# Editing a minibinder against a DUF397 domain-containing protein

The target is a DUF397 domain-containing protein from Nocardia uniformis.

Target sequence: MNTSTTAPRSGWFKASFSSQSSNCVEVRFGEASVLIRDSKYHGDPFRQPVVSIPTAIWESFLKIVTGTPVDATVIQRLPVIDRDEGTGRTAIRDLHGVCLVYTADEWMAFTAGIYAGEFTPAAA

Starting binder: QTPLEIRLSIFLAYERFYIRWKKEFERIGDTASAAETEKFLRELRKLIKKSKREVREDRRRRRQ

Predicted complex (target, then binder):
């Protein structure tokens, strides 16, 4: 039976542009925060690094990923995005020092998902 | 690092980030996006200037 009905997101999800095998940006919508983690993590699940972004400014984070300016007073509350030009990897670092590092392919899939509207919370 | 120093480092990181985006928009010929990015960079630079002064004043107070 093919389920044409999309189940509610109950946990971590990734862009449809990521391969199924796949190291990727994973996102979870919480009540007060949107959480980001790296599927490549192999350690203790209770110690897995997670970047947390307040739900109210999640859309602003999506804008900065695609190069869209946001209100300058908001950026101090958002994770910093740094690209290492030598390796092509992208790091995101939050205000608590949590750092997630992604390959160019992983980041491209995440960005494509943003352009496709896949990371926008259900309409409020 | 103090909270004020952390905030300044965030602003400086975002200045570098958006300088790179402005160059990319220029490279692909998206002059409208490049202009919007330059406008944002001017505002961000005002915040950086203010933040640098606040860090200097805070450091002076901590040395007394």

However plausible they look, all structures and binding effects here are computed, not measured.

## Trial 1: E36->V, L44->I, L47->F

Carrying these helix 2 edits, the binder is essentially unchanged in predicted binding relative to the reference, the best design so far and here the starting one. V36 rests on target P69, which E36 only grazed. I44 stays at the fringe of target I75, and F47 adds target T73 to the contact with A72. In helix 1, however, binder A13 loses target V80 and binder Y18 loses P69. Gains and losses may cancel, and the edits are dropped.

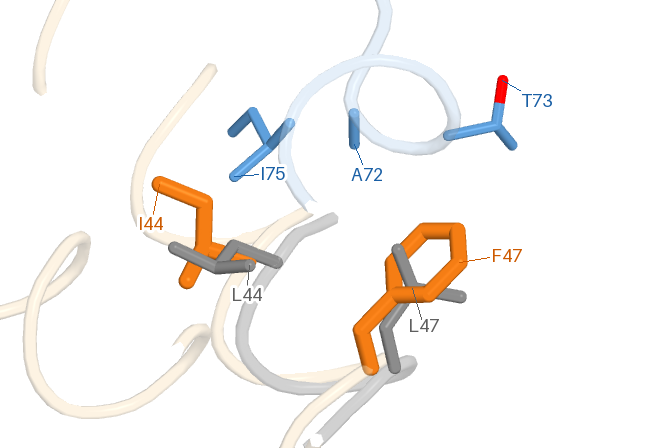
L47->F and L44->I beside target A72, T73 and I75, with old side chains gray, new ones orange and target residues blue. Here and below, any dashes link polar atoms that lie close in one sampled model; the description keeps to bonds found in a majority of the models.

## Trial 2: W21->N

The binder bearing W21->N is predicted to stick to the target worse than the reference. In helix 1, W21 lies against target T66 and G67, whereas the variant cannot be placed with confidence. Glycine leaves backbone exposed for a broad ring to cover, which a small, polar asparagine probably cannot do. W21 stays.

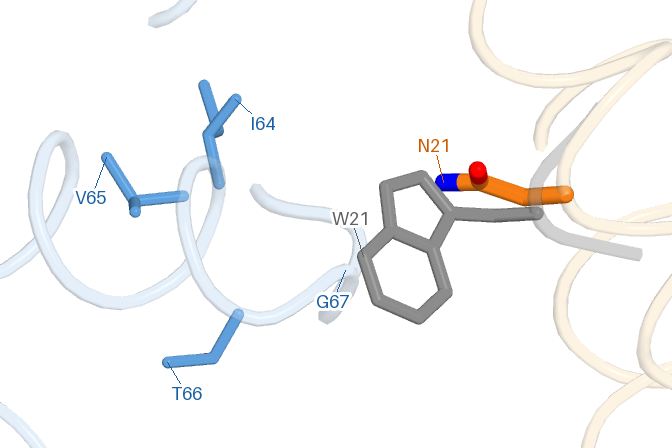
W21->N with target I64, V65, T66 and G67.

## Trial 3: Y14->F

Within the binder, Y14->F increases predicted affinity. This helix 1 ring sits among target I64, I75, P79 and V80 both before and after. Removing the hydroxyl costs a hydrogen bond to the P79 backbone, while binder R16 gains a salt bridge with target D82. A buried hydroxyl must repay the cost of leaving water, and this greasy site may be better served without one. The variant becomes the reference.

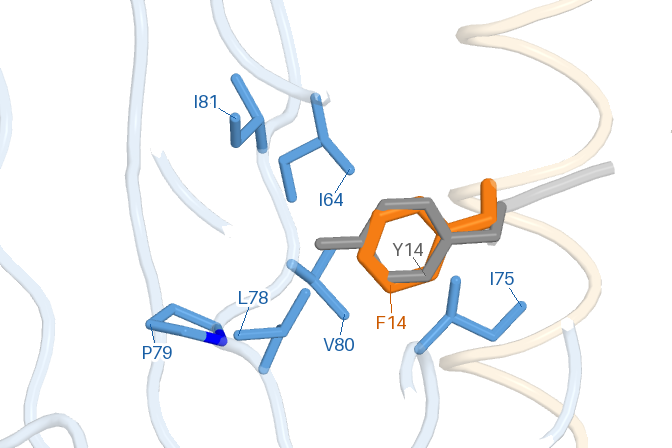
Y14->F among target I64, I75, L78, P79, V80 and I81.

## Trial 4: F40->V

What F40->V does to modelled binding is reduce it sharply. From helix 2, F40 reaches target P69, A72 and I75; with valine, no dependable arrangement emerges. The reference, as it currently sits, seems to need the ring's reach across this nonpolar patch. The edit is discarded.

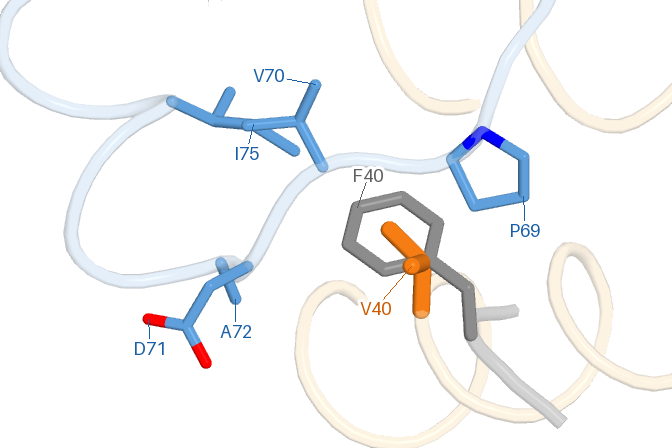
F40->V with target P69, V70, D71, A72 and I75.

## Trial 5: E43->D

Carrying E43->D, the binder is impaired in predicted binding. E43, in helix 2, has no lasting contact with the target. D43 brushes target A72, and binder Y18 comes away from target T68. Aspartate keeps the charge but is less favorable in a helix, which could matter, though the contacts offer little explanation. E43 is retained.

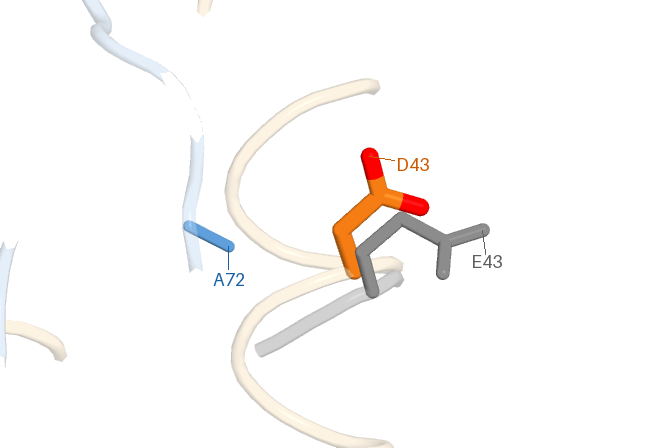
E43->D near target A72.

## Trial 6: E36->Y

The binder bearing E36->Y is expected to stick far worse than the reference. E36 now lies against target P69, and the tyrosine variant has no reliable placement. Aromatic rings often pair well with proline, but there may be too little room for one here. The reference stands.

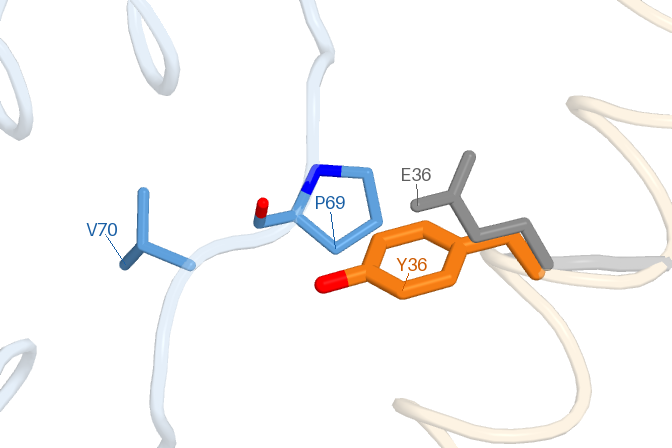
E36->Y laid onto the earlier design's pose, with target P69 and V70.

## Trial 7: T2->I, I6->T, F40->V

Together, these edits greatly decrease predicted affinity. Neither binder T2, in a loop, nor I6, in helix 1, touches the target consistently, while F40 covers target P69, A72 and I75. The variant's position is uncertain. F40->V alone has a similar effect on this reference, so little can be learned about the other edits. None is kept.

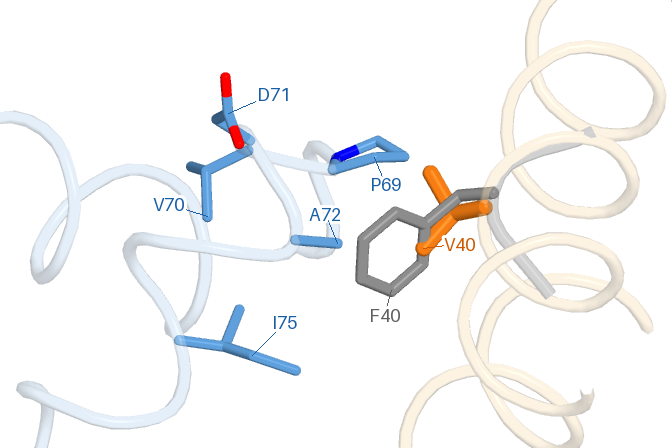
F40->V laid onto the earlier design's pose, with target P69, V70, D71, A72 and I75.

## Trial 8: E24->R

What E24->R does to computed binding is improve it. E24, in helix 1, has no regular partner on the target, and R24 lands near target R83. Neighboring positive charges would ordinarily repel, so the contacts do not explain the gain. This variant is the new reference.

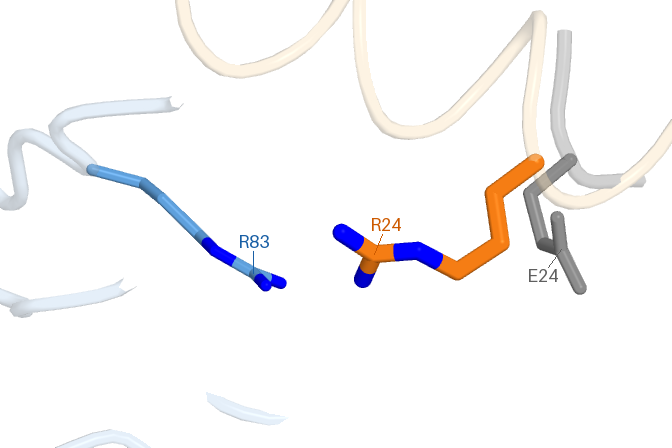
E24->R near target R83.

## Trial 9: R7->A, F25->H, T37->W

Carrying these edits, the binder is severely impaired in predicted binding. In the reference, binder R7 leans on target Q76, F25 skims T66 and G67, and T37 skims G67 and P69. The variant yields no trustworthy complex. Shortening R7, making position 25 more polar or crowding the target loop with tryptophan could each contribute. All are dropped.

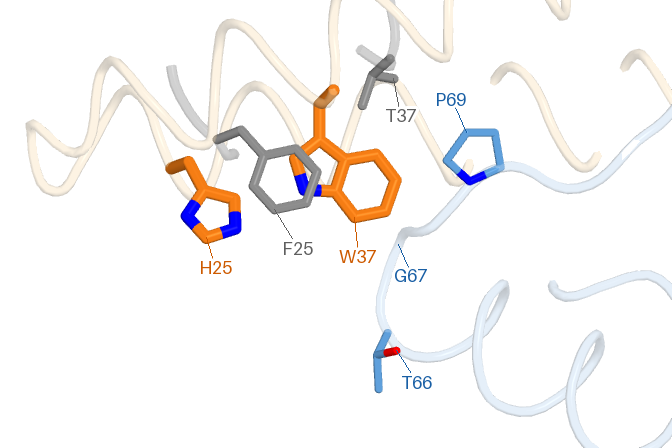
T37->W and F25->H with target T66, G67 and P69.

## Trial 10: A13->V, R20->D, E36->S

The binder bearing this set is predicted to stick much worse than the reference. Binder A13 fits against target V80, R20 forms a salt bridge with E85, and E36 meets P69; the variant's contacts cannot be assigned reliably. Aspartate would put a negative charge near target E85, and valine adds branched bulk at a close contact, but neither effect is isolated. The reference is unchanged.

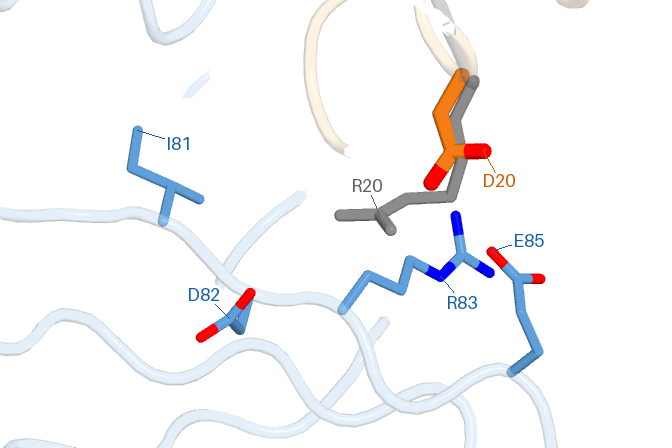
R20->D laid onto the earlier design's pose, with target I81, D82, R83 and E85.

## Trial 11: A13->V, R20->H, R24->D

Within the binder, these helix 1 changes strongly decrease modelled affinity. They alter the residues facing target V80, E85 and R83, respectively, and leave no convincing pose. D24 might seem a natural partner for target R83, but the set gains nothing from it overall. A13->V is shared with trial 10, making it a suspect, although both trials also replace R20. The set is discarded.

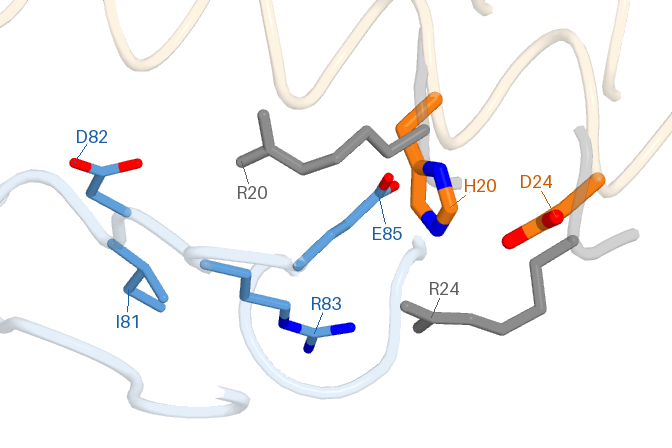
R20->H and R24->D with target I81, D82, R83 and E85.

## Trial 12: F17->Q, R20->Q, E36->D

What this variant does to predicted binding is improve it greatly. Binder F17 lies on target I64 and I81, whereas Q17 hydrogen-bonds to the I81 backbone. An amide suits a strand whose backbone has a polar group available. Q20 gives up the salt bridge with target E85, and D36 lets go of target P69.

The binder also shifts. Its I6 and R7 settle on target L95, and S9 hydrogen-bonds to target R93. Meanwhile, R7 leaves target Q76, and binder Y18 loses both target G67 and its bond to the T68 backbone. The new seating may account for the gain, but no single edit can be credited. All three pass into the new reference.

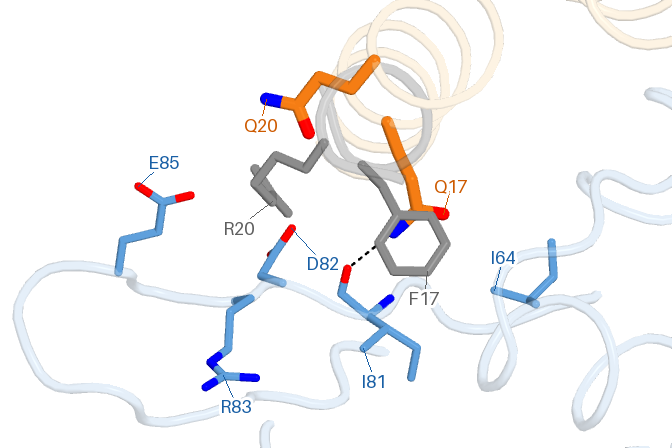
F17->Q and R20->Q with target I64, I81, D82, R83 and E85.

## Trial 13: F11->Y

Carrying F11->Y, the binder is about unchanged in computed binding. Either ring at this helix 1 position rests on target I75 and Q76. The hydroxyl finds no new partner and apparently costs little, perhaps because it can stay in water. The reference keeps F11.

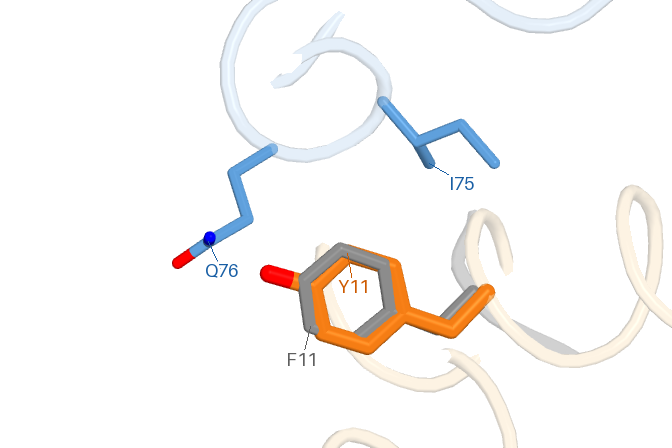
F11->Y against target I75 and Q76.

## Trial 14: I10->V, A13->G, F40->V

The binder bearing these smaller residues is predicted to stick about as well as the reference. V10 keeps target V80 and L95 but loses D94. G13 only skirts target V80, D82 and R93, where alanine pressed on V80. Position 40 moves from target P69, V70 and D71 to D71 and A72.

Elsewhere, binder R7 gains a hydrogen bond to target Q76, and F14 reaches target L78. Binder F11, T37 and L47 lose target I75, P69 and A72, respectively. The interface seems able to rearrange around the lost bulk, without net benefit. The edits are not adopted.

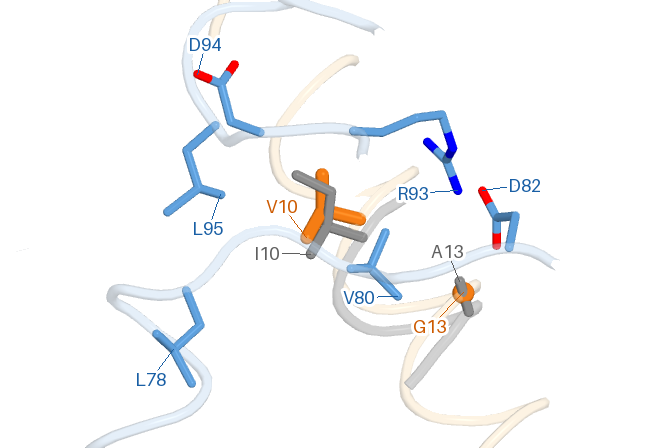
I10->V and A13->G with target L78, V80, D82, R93, D94 and L95.

## Trial 15: I6->V, F14->Y, Y18->H

Made together, these helix 1 edits lower predicted affinity steeply. Binder I6 covers target L95 and G97, and F14 occupies the site formed by target I64, I75, P79 and V80. Y18 lies on target I64 and P69 and hydrogen-bonds to the V70 backbone. The variant has no well-defined placement. Restoring the hydroxyl at 14 reverses an earlier gain, and the shorter residues at 6 and 18 may miss their partners, but their shares cannot be separated. The reference stays.

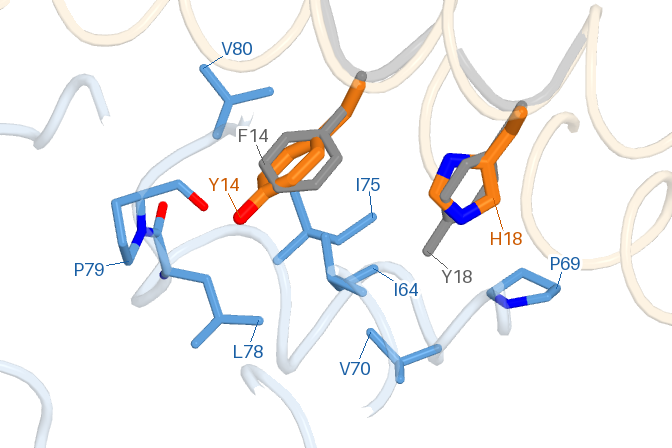
F14->Y and Y18->H laid onto the earlier design's pose, with target I64, P69, V70, I75, L78, P79 and V80.

## Trial 16: F14->E, Q17->A, Y18->K

What this variant does to expected binding is reduce it drastically. Charged side chains replace the rings that share target I64, and alanine cannot make Q17's side-chain bond to the target I81 backbone. No credible complex results. Burying charge against nonpolar surface is costly and is a likely contributor, though these edits are tested only together. None is carried forward.

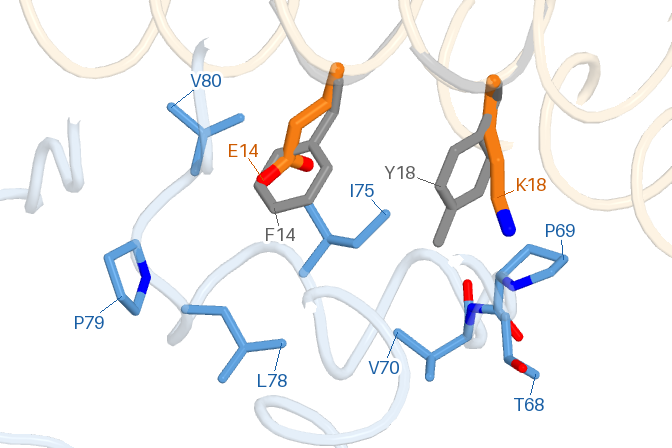
Y18->K and F14->E laid onto the earlier design's pose, with target T68, P69, V70, I75, L78, P79 and V80.

## Trial 17: F40->V

Carrying F40->V, the binder is roughly unchanged in predicted binding. F40 touches target P69, V70 and D71, while V40 touches D71 and A72, and binder L47 loses A72. The same edit is very damaging in trial 4. Since the shift in trial 12, the ring no longer reaches target I75, and the added helix 1 contacts may make it less necessary. F40 remains.

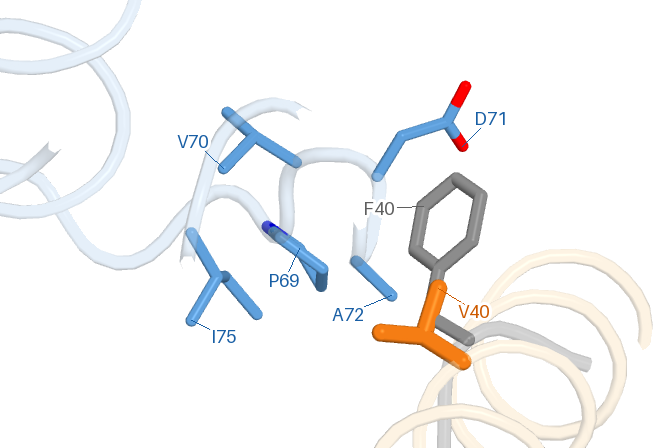
F40->V with target P69, V70, D71, A72 and I75.

## Trial 18: Q17->E, L44->M, L47->Y

The binder bearing these edits is modelled to stick far worse than the reference. E17 trades the bond to the target I81 backbone for packing and a salt bridge with target R83. M44 loses leucine's light touch on target A72 and I75, and Y47 keeps A72 but loses Q76. The binder moves, taking I6 and R7 off target L95 and breaking the bond from S9 to target R93. These are the contacts gained in trial 12, and the salt bridge apparently does not make up for the losses. The edits are dropped.

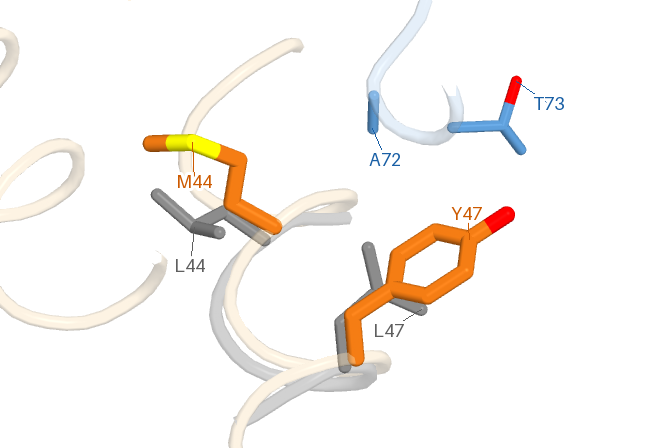
L47->Y and L44->M near target A72 and T73, with the old binder laid onto the new pose.

## The final design and what the target wants

The best design is that of trial 12, carrying Y14->F, F17->Q, R20->Q, E24->R and E36->D. It is predicted to bind far better than the start, with a confidently modelled interface.

Final binder: QTPLEIRLSIFLAFERQYIQWKKRFERIGDTASAADTEKFLRELRKLIKKSKREVREDRRRRRQ

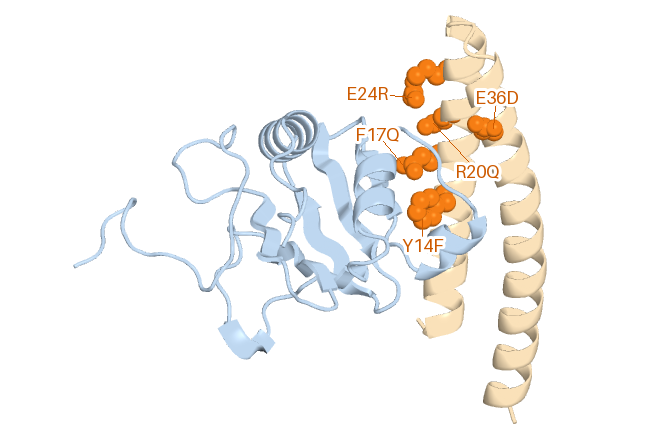
The final complex, with the target pale blue, the binder pale orange and side chains that differ from the start as orange spheres.

The predictions favor an interface carried mainly by binder helix 1, with an aromatic center. Position 14 prefers phenylalanine to tyrosine among target I64, I75, P79 and V80. Y18 and W21 cover target I64 and the loop around P69, with Y18 also bonding to the V70 backbone. Position 11 accepts phenylalanine or tyrosine against target I75 and Q76.

Along the target's strands, the favored pose places nonpolar I6 and I10 and the long side chain of R7 on target L95, and small A13 on target V80. Neutral polar side chains supply hydrogen bonds, from S9 to target R93 and from Q17 to the target I81 backbone. Q17, Q20 and D36 are supported only as a group, and R24 helps for reasons the contacts leave open. Helix 2 adds nonpolar contact around target P69 to A72 through T37, F40 and L47, though the need for a ring at 40 depends on the pose.

The predictions argue against asparagine at 21, tyrosine at 36 and aspartate at 43, each tested alone. With less certainty, they disfavor charge at 14 and 18, valine at 13, and changes that pull helix 1 away from target R93 and L95, even when a new salt bridge comes with them.